Side-chain choices for a nanobody against a phage-related protein

A phenylalanine projects from a strand of the target, a phage-related protein from Xanthomonadaceae, offering its ring to a binder. Two glutamates share that strand, and the loops of the site carry prolines and other nonpolar residues.

Target sequence: MSEILLFTVEEIFKLSGRPGPVLVPGILNKPSLPSIRIGTPIFIVTPSGDRIDTQIAGVEMINYGRMPLPDSPSAPIGLPSSLSKDQIPIGSKVYLTSTGGDRAGA

Starting nanobody: EVQLVESGGGLVQPGGSLTLSCAASGSSISTYTMAWYRQAPGKKRELVAGILSDGFAGDMDSVKGRFTISRDNAKNSVYLQMNSLRAEDTAVYYCAARDSLHNARQYWGQGTLVTVSS

Modelled complex:
Amino acid sequence: MSEILLFTVEEIFKLSGRPGPVLVPGILNKPSLPSIRIGTPIFIVTPSGDRIDTQIAGVEMINYGRMPLPDSPSAPIGLPSSLSKDQIPIGSKVYLTSTGGDRAGA
Amino acid sequence: EVQLVESGGGLVQPGGSLTLSCAASGSSISTYTMAWYRQAPGKKRELVAGILSDGFAGDMDSVKGRFTISRDNAKNSVYLQMNSLRAEDTAVYYCAARDSLHNARQYWGQGTLVTVSS
Repeated sequence: MSEILLFTVEEIFKLSGRPGPVLVPGILNKPSLPSIRIGTPIFIVTPSGDRIDTQIAGVEMINYGRMPLPDSPSAPIGLPSSLSKDQIPIGSKVYLTSTGGDRAGA
Repeated sequence: EVQLVESGGGLVQPGGSLTLSCAASGSSISTYTMAWYRQAPGKKRELVAGILSDGFAGDMDSVKGRFTISRDNAKNSVYLQMNSLRAEDTAVYYCAARDSLHNARQYWGQGTLVTVSS
């Protein structure tokens, strides 16, 4: 079990101005997570067991203003426009593809 | 903790319009992801529209182009404008808030009934 679970999908939005579906709650801040950014490879396992290989296409930028930094923030993520909401049921699990592969090209 | 109270439901004729409101209290919703869901008799609750804290918004294919979600953070409120209503839009409509700052906890209103009938 070298795969890193990022989150379980609780809702999926289709938003104007975003090219593909937006998954919620998104990436939870955990100290053990490697660097996550646009282009990071991920895979999604649906409740039926289907696997979808893709990448992060967007991350919501929350403006905290003068608020204290949150204890357990989450950041919704966008997927590429080639994926639709219908392909990703609620309960799907989102994993980091690059377990140990943050060093791609090494 | 946030409390959500929906209003504006009622009886409307097919082809009509209705605006739902969701008033939030107890916490500011300015950083929350907000959404409207509906549940028709005998059906599962389904997402209708969502809006992120930065204002990006959208509706689901089941209501494509007919419903518009909006938010007014100064009034701590979220709205659903429903146009071109159909009999299949009859449902209890629920406002939901997701606290993206604290474990993505989700809060629900008690719902408001919309009936589309002649």

All structures and outcomes here come from a model's predictions of the interface, not from measurement. Numbering is sequential along each chain and follows no antibody scheme. Each variant makes one edit to the incumbent, the best nanobody so far.

Ser53Trp replaces a CDR2 serine that hydrogen bonds to target Glu60. Computed binding goes up, and this variant becomes the incumbent. The indole lies against target Glu60, Met61, Ile62 and Pro76, and burying that surface probably outweighs the lost hydrogen bonds. Elsewhere, binder Arg98 and Gln106 gain polar contacts with target Glu11.

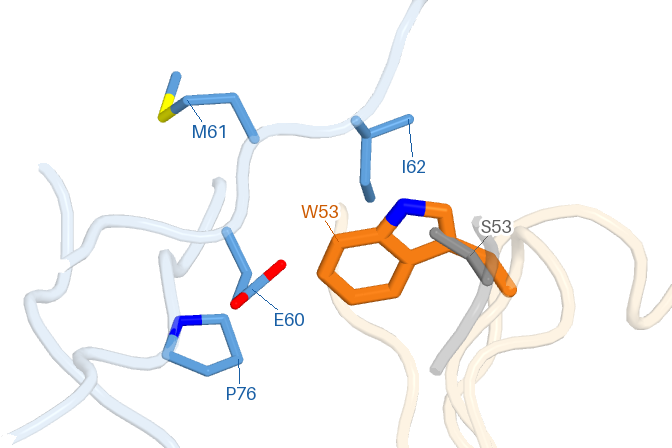
Ser53Trp, with the old side chain gray, the new one orange, and target Glu60, Met61, Ile62 and Pro76 blue. In every panel, a dashed line is a polar contact in that particular model; the description keeps to bonds found in a majority of the models.

Asp59Tyr changes a CDR2 residue that only grazes target Lys14. The variant is a far poorer predicted binder, and the model cannot place it with confidence. So faint an original contact does not explain the loss.

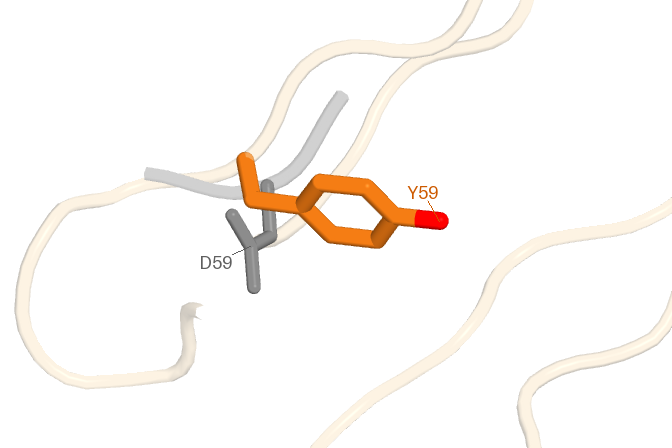
Asp59Tyr laid onto the incumbent's pose, with no target residue close enough to draw.

Trp53Tyr puts a different aromatic in place of the indole covering target Glu60, Met61, Ile62 and Pro76. Computed binding falls sharply, and no reliable pose emerges. The patch may need the particular shape of tryptophan more than an aromatic ring as such.

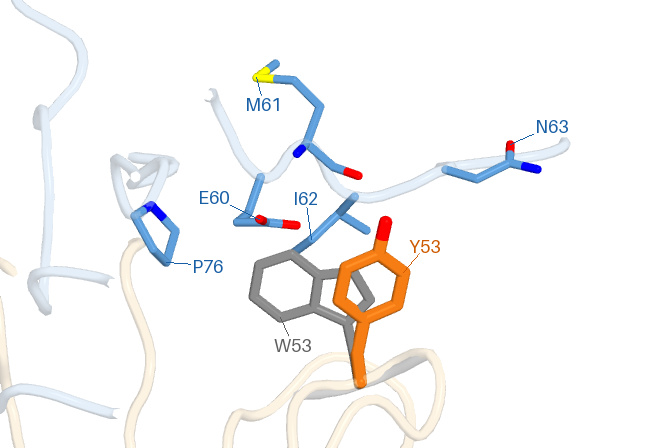
Trp53Tyr laid onto the incumbent's pose, near target Glu60, Met61, Ile62 and Pro76.

Leu101Gly removes a CDR3 side chain that rests on target Ile62, Tyr64 and Pro70, while its backbone bonds to target Ser72. By the model, this variant is much less likely to bind, and its placement is uncertain. Glycine presumably both gives up nonpolar contact and loosens the loop.

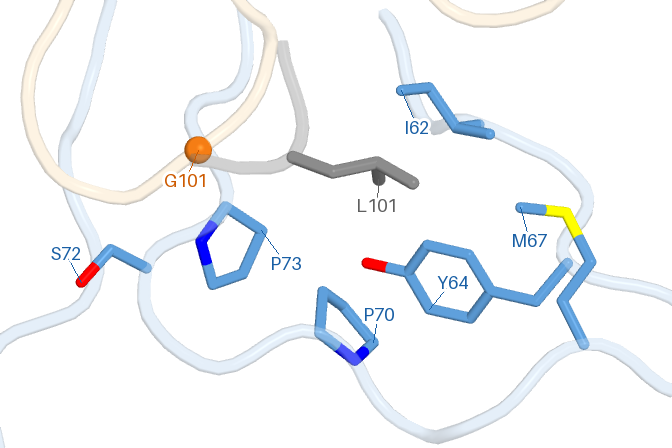
Leu101Gly laid onto the incumbent's pose, near target Ile62, Tyr64, Pro70 and Ser72.

Thr31Pro alters CDR1 where it meets target Ile62 and Met67. The result is a poorer predicted binder. Proline only brushes Ile62 and leaves Met67, perhaps because its ring restricts how the loop can approach.

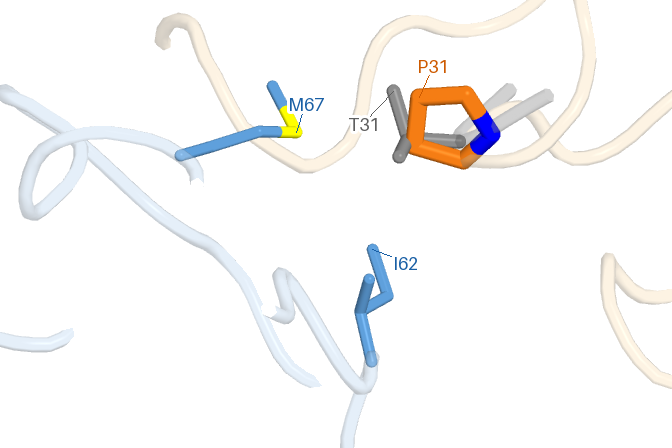
Thr31Pro beside target Ile62 and Met67.

Ala57Ile enlarges a CDR2 residue whose backbone hydrogen bonds to that of target Ser16. Computed binding drops steeply, with no dependable pose. Backbone pairing requires a close approach, which a bulky side chain branched at the beta carbon may obstruct.

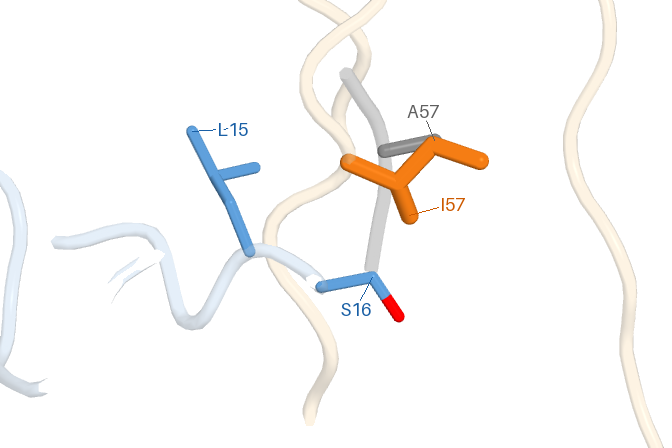
Ala57Ile laid onto the incumbent's pose, beside target Leu15 and Ser16.

Ala57Phe puts a ring on the same backbone partner of target Ser16. This variant is less likely to bind, by the model. The pairing survives and a further hydrogen bond to Ser16 appears, so the contacts do not explain the decline. Bulk may be costly here, though less so when the branching sits farther from the backbone.

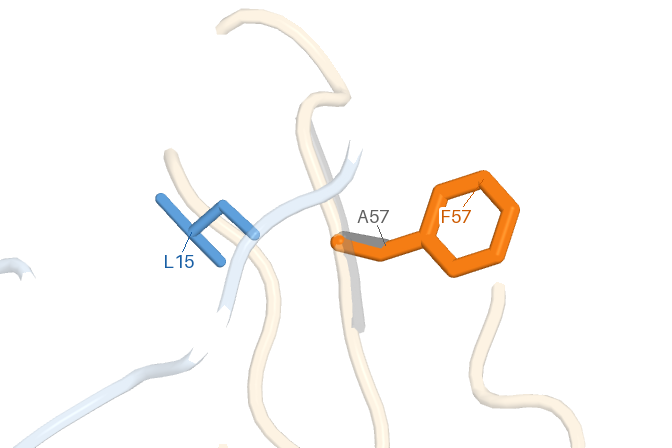
Ala57Phe beside target Leu15.

Gln106Tyr replaces the CDR3 glutamine that hydrogen bonds to target Glu11. It makes a much poorer predicted binder, for which the model settles on no clear arrangement. Tyrosine can also donate a hydrogen bond, but its long, rigid ring probably cannot put the donor where the flexible amide does.

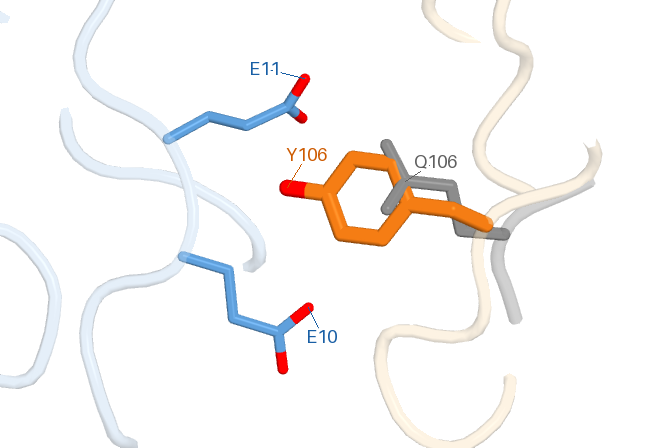
Gln106Tyr laid onto the incumbent's pose, near target Glu10 and Glu11.

Ser100Trp changes a CDR3 serine that touches target Ile62 and pairs with the backbone of target Ser74. Computed binding goes far down. The indole reaches target Val24, Pro25, Ile62, Ser74 and Pro76, but the backbone bond disappears, as do the salt bridge from binder Arg98 to target Glu11 and some packing by binder Leu52. The ring seems to make room for itself at the expense of the surrounding fit.

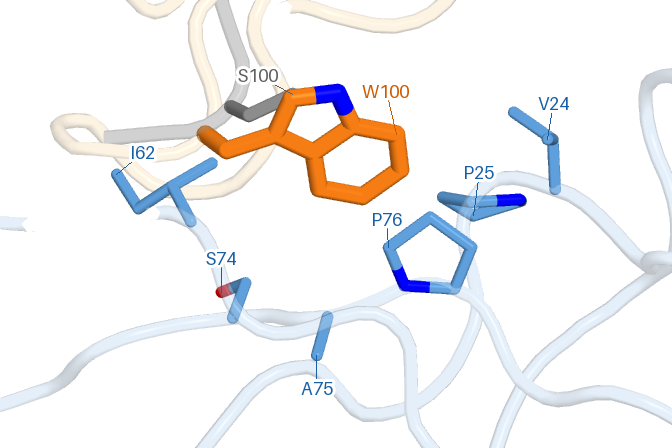
Ser100Trp among target Val24, Pro25, Ile62, Ser74 and Pro76.

Thr33Ile edits a CDR1 residue in faint contact with Phe13, the target's projecting phenylalanine. The variant is a better predicted binder and takes over as incumbent, carrying Ile33 along with Trp53. Isoleucine presses against target Phe13 and Val24, and binder Ala35 regains contact with Phe13 while binder Leu52 loses it. Keeping threonine's branched shape while trading its hydroxyl for an ethyl group likely suits this nonpolar patch.

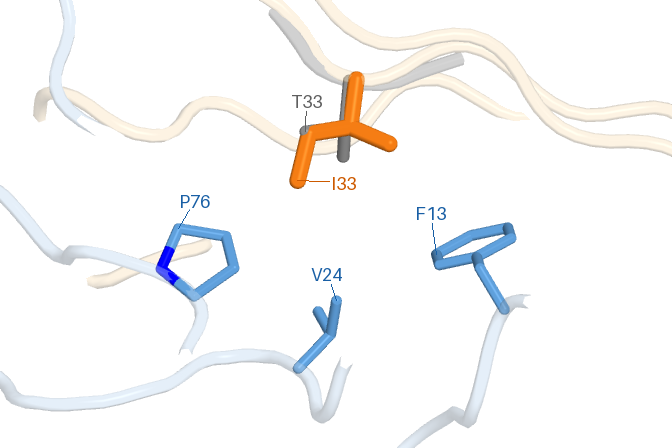
Thr33Ile with target Phe13, Val24 and Pro76.

Gly58Phe adds a ring where CDR2 skims target Lys14, Leu15 and Ser16. The model finds it far less likely to bind. The nanobody adopts a different pose, with the new ring on target Val59, which suggests that the original arrangement has no room for it.

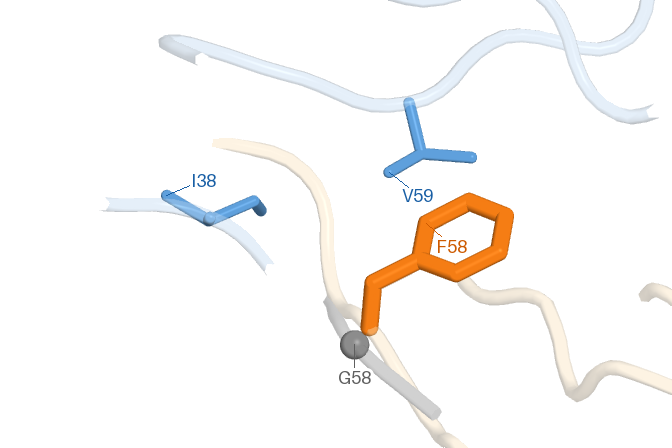
Gly58Phe with the incumbent laid onto the variant's pose, near target Ile38 and Val59.

Ser100Arg brings a long, charged side chain to the position paired with target Ser74. Computed binding declines heavily. Arginine keeps that backbone bond and both touches and hydrogen bonds to target Tyr64. However, binder His102 replaces Asn103 as a partner of target Ser72, and binder Ala104 leaves target Pro25. This rearrangement of CDR3 probably costs more than the new contacts return.

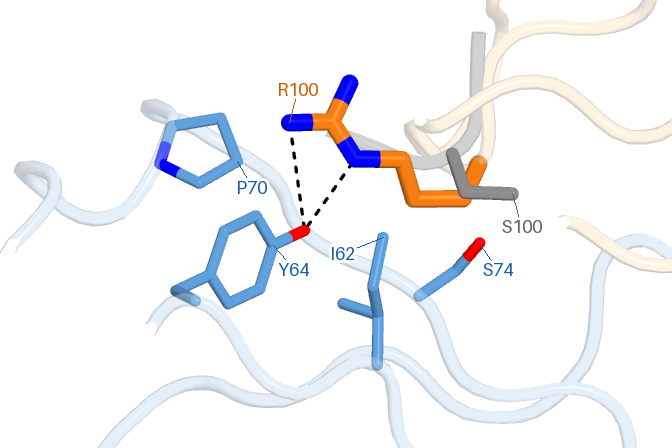
Ser100Arg with target Ile62, Tyr64, Pro70 and Ser74.

Gly50Met adds a side chain to a CDR2 position just within reach of target Phe13 and Leu15. This is a far poorer predicted binder. Methionine contacts target Glu11 and Phe13, but binder Ile33 and Ala35 both lose Phe13, and Ile33 also loses target Val24. The glycine apparently leaves space that the target's ring needs.

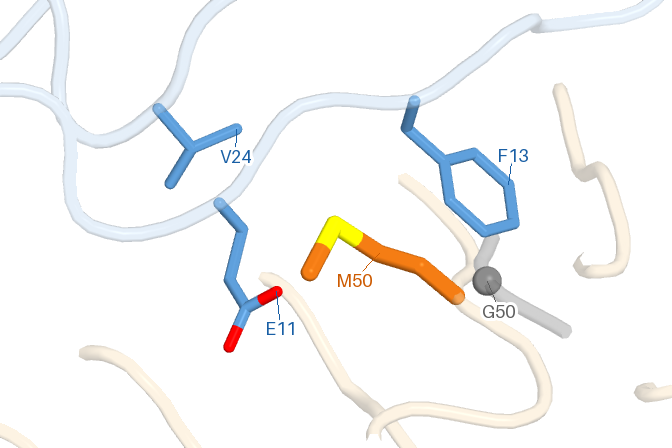
Gly50Met with target Glu11, Phe13 and Val24.

Gly58Val places a compact, branched residue at the glycine skirting target Lys14, Leu15 and Ser16. Computed binding plunges, and the pose is unresolved. Together with the phenylalanine result, this points to a tight space or a backbone conformation that favors glycine.

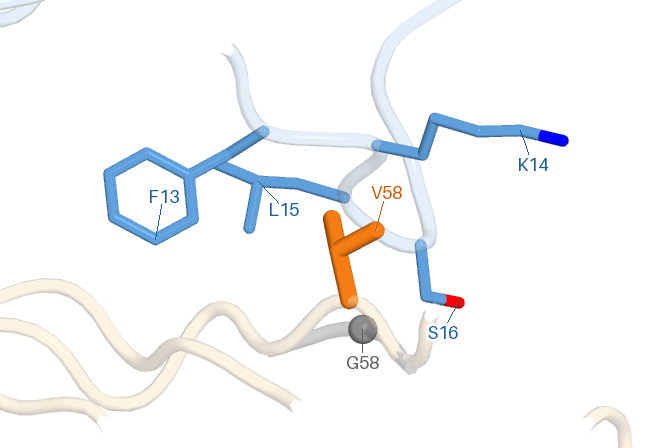
Gly58Val laid onto the incumbent's pose, along target Phe13, Lys14, Leu15 and Ser16.

Trp53Ser restores the starting residue where the indole spans target Glu60, Met61, Ile62 and Pro76. By the model, binding becomes less likely. Serine keeps only a glancing contact with Ile62. Gains elsewhere, including a salt bridge from binder Asp54 to target Arg18, seem not to make up for the uncovered patch.

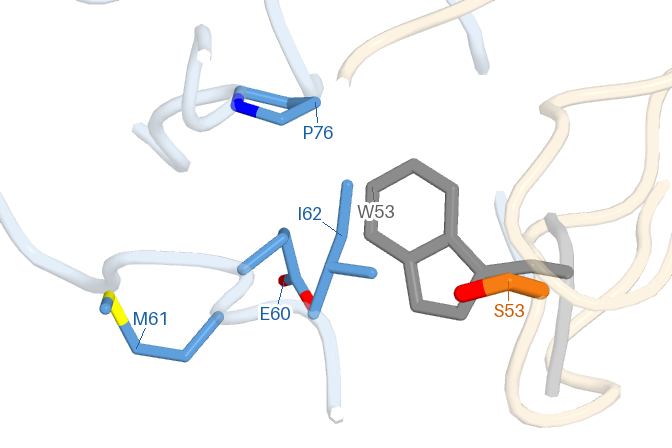
Trp53Ser with target Glu60, Met61, Ile62 and Pro76.

Ser100Met gives the backbone partner of target Ser74 a flexible, nonpolar side chain. Computed binding rises, and Met100 joins Ile33 and Trp53 in the incumbent. Methionine keeps the backbone bond and settles against target Pro25, Ile62, Ser74 and Pro76, although binder Leu101 gives up Ile62. Slimmer than tryptophan and lacking arginine's charge, it probably fills this space with little disturbance to the loop.

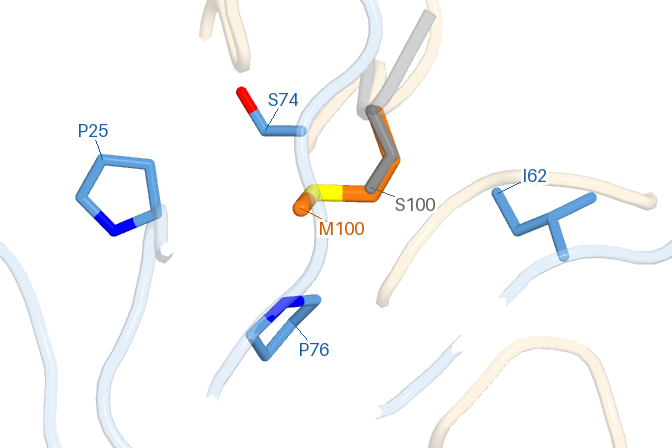
Ser100Met among target Pro25, Ile62, Ser74 and Pro76.

Gly50Leu substitutes leucine for the glycine lying lightly against target Phe13 and Leu15. The variant is a poorer predicted binder. Leucine meets Phe13 while binder Ile33, Ala35 and Leu47 all lose it. As with methionine here, the added side chain appears to part the ring from its other partners.

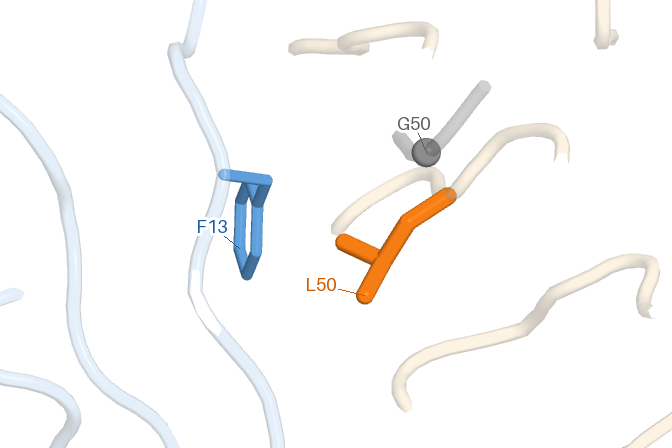
Gly50Leu beside target Phe13.

Trp53Asn exchanges the indole on target Glu60, Met61, Ile62 and Pro76 for a small amide. Computed binding goes down. Asparagine reaches only Ile62 and, like serine, is probably too small and polar to cover the patch.

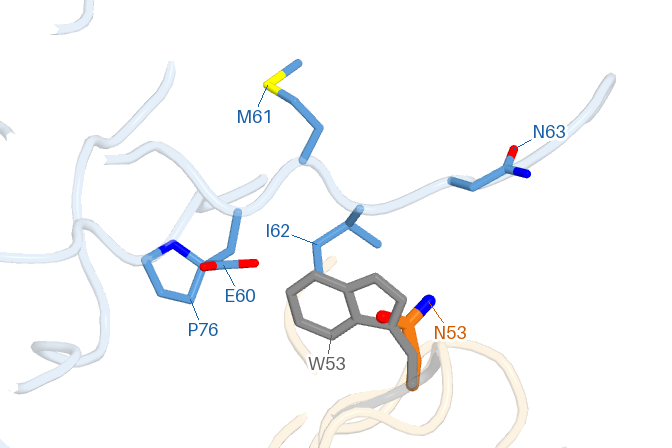
Trp53Asn with target Glu60, Met61, Ile62 and Pro76.

Ala57Ser adds a hydroxyl to the residue paired with the backbone of target Ser16. Computed binding is essentially unchanged, so the incumbent keeps alanine. The backbone bond persists, consistent with a position where small size matters more than polarity.

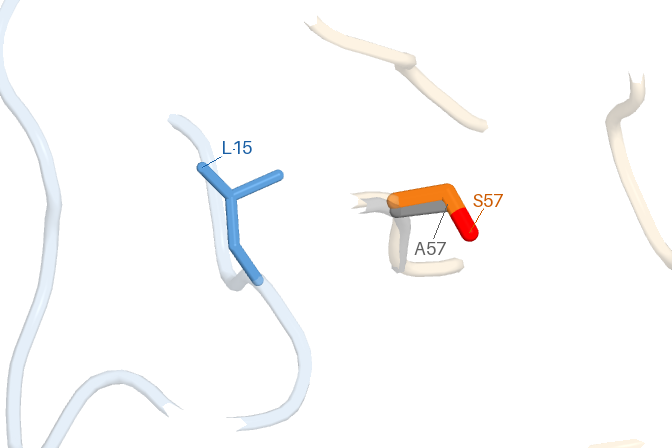
Ala57Ser beside target Leu15.

The best design of the series combines Thr33Ile, Ser53Trp and Ser100Met. It is a far better predicted binder than the start, and its interface is modelled with confidence.

Final nanobody: EVQLVESGGGLVQPGGSLTLSCAASGSSISTYIMAWYRQAPGKKRELVAGILWDGFAGDMDSVKGRFTISRDNAKNSVYLQMNSLRAEDTAVYYCAARDMLHNARQYWGQGTLVTVSS

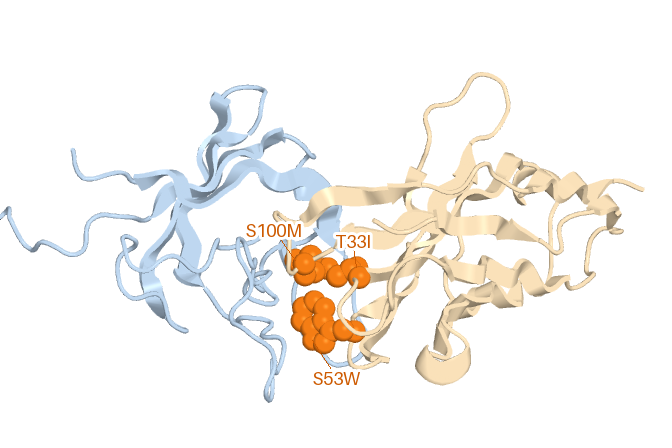
The final complex, with the target pale blue, the binder pale orange, and side chains that differ from the start as orange spheres.

Against this target, the predictions favor nonpolar side chains matched in shape to each patch: Ile33 on target Phe13 and Val24, a broad Trp53 across target Glu60 to Ile62 and Pro76, a flexible Met100 by target Pro25 and Pro76, and Leu101 on target Tyr64 and Pro70. Around these, the favored design pairs its backbone with target Ser16, Ser72 and Ser74, and binder Tyr37, Arg98 and Asp61 make polar contacts with target Glu11, Glu10 and Lys14, respectively.

The predictions also favor keeping the binder small where the chains come close, with glycine at 50 and 58 and alanine or serine at 57. They disfavor proline at 31, tyrosine at 59 or 106, tryptophan or arginine at 100, and every replacement tried for Trp53 or Leu101. In these models, added bulk helps where it covers nonpolar surface while leaving the backbone pairing and most neighboring contacts in place.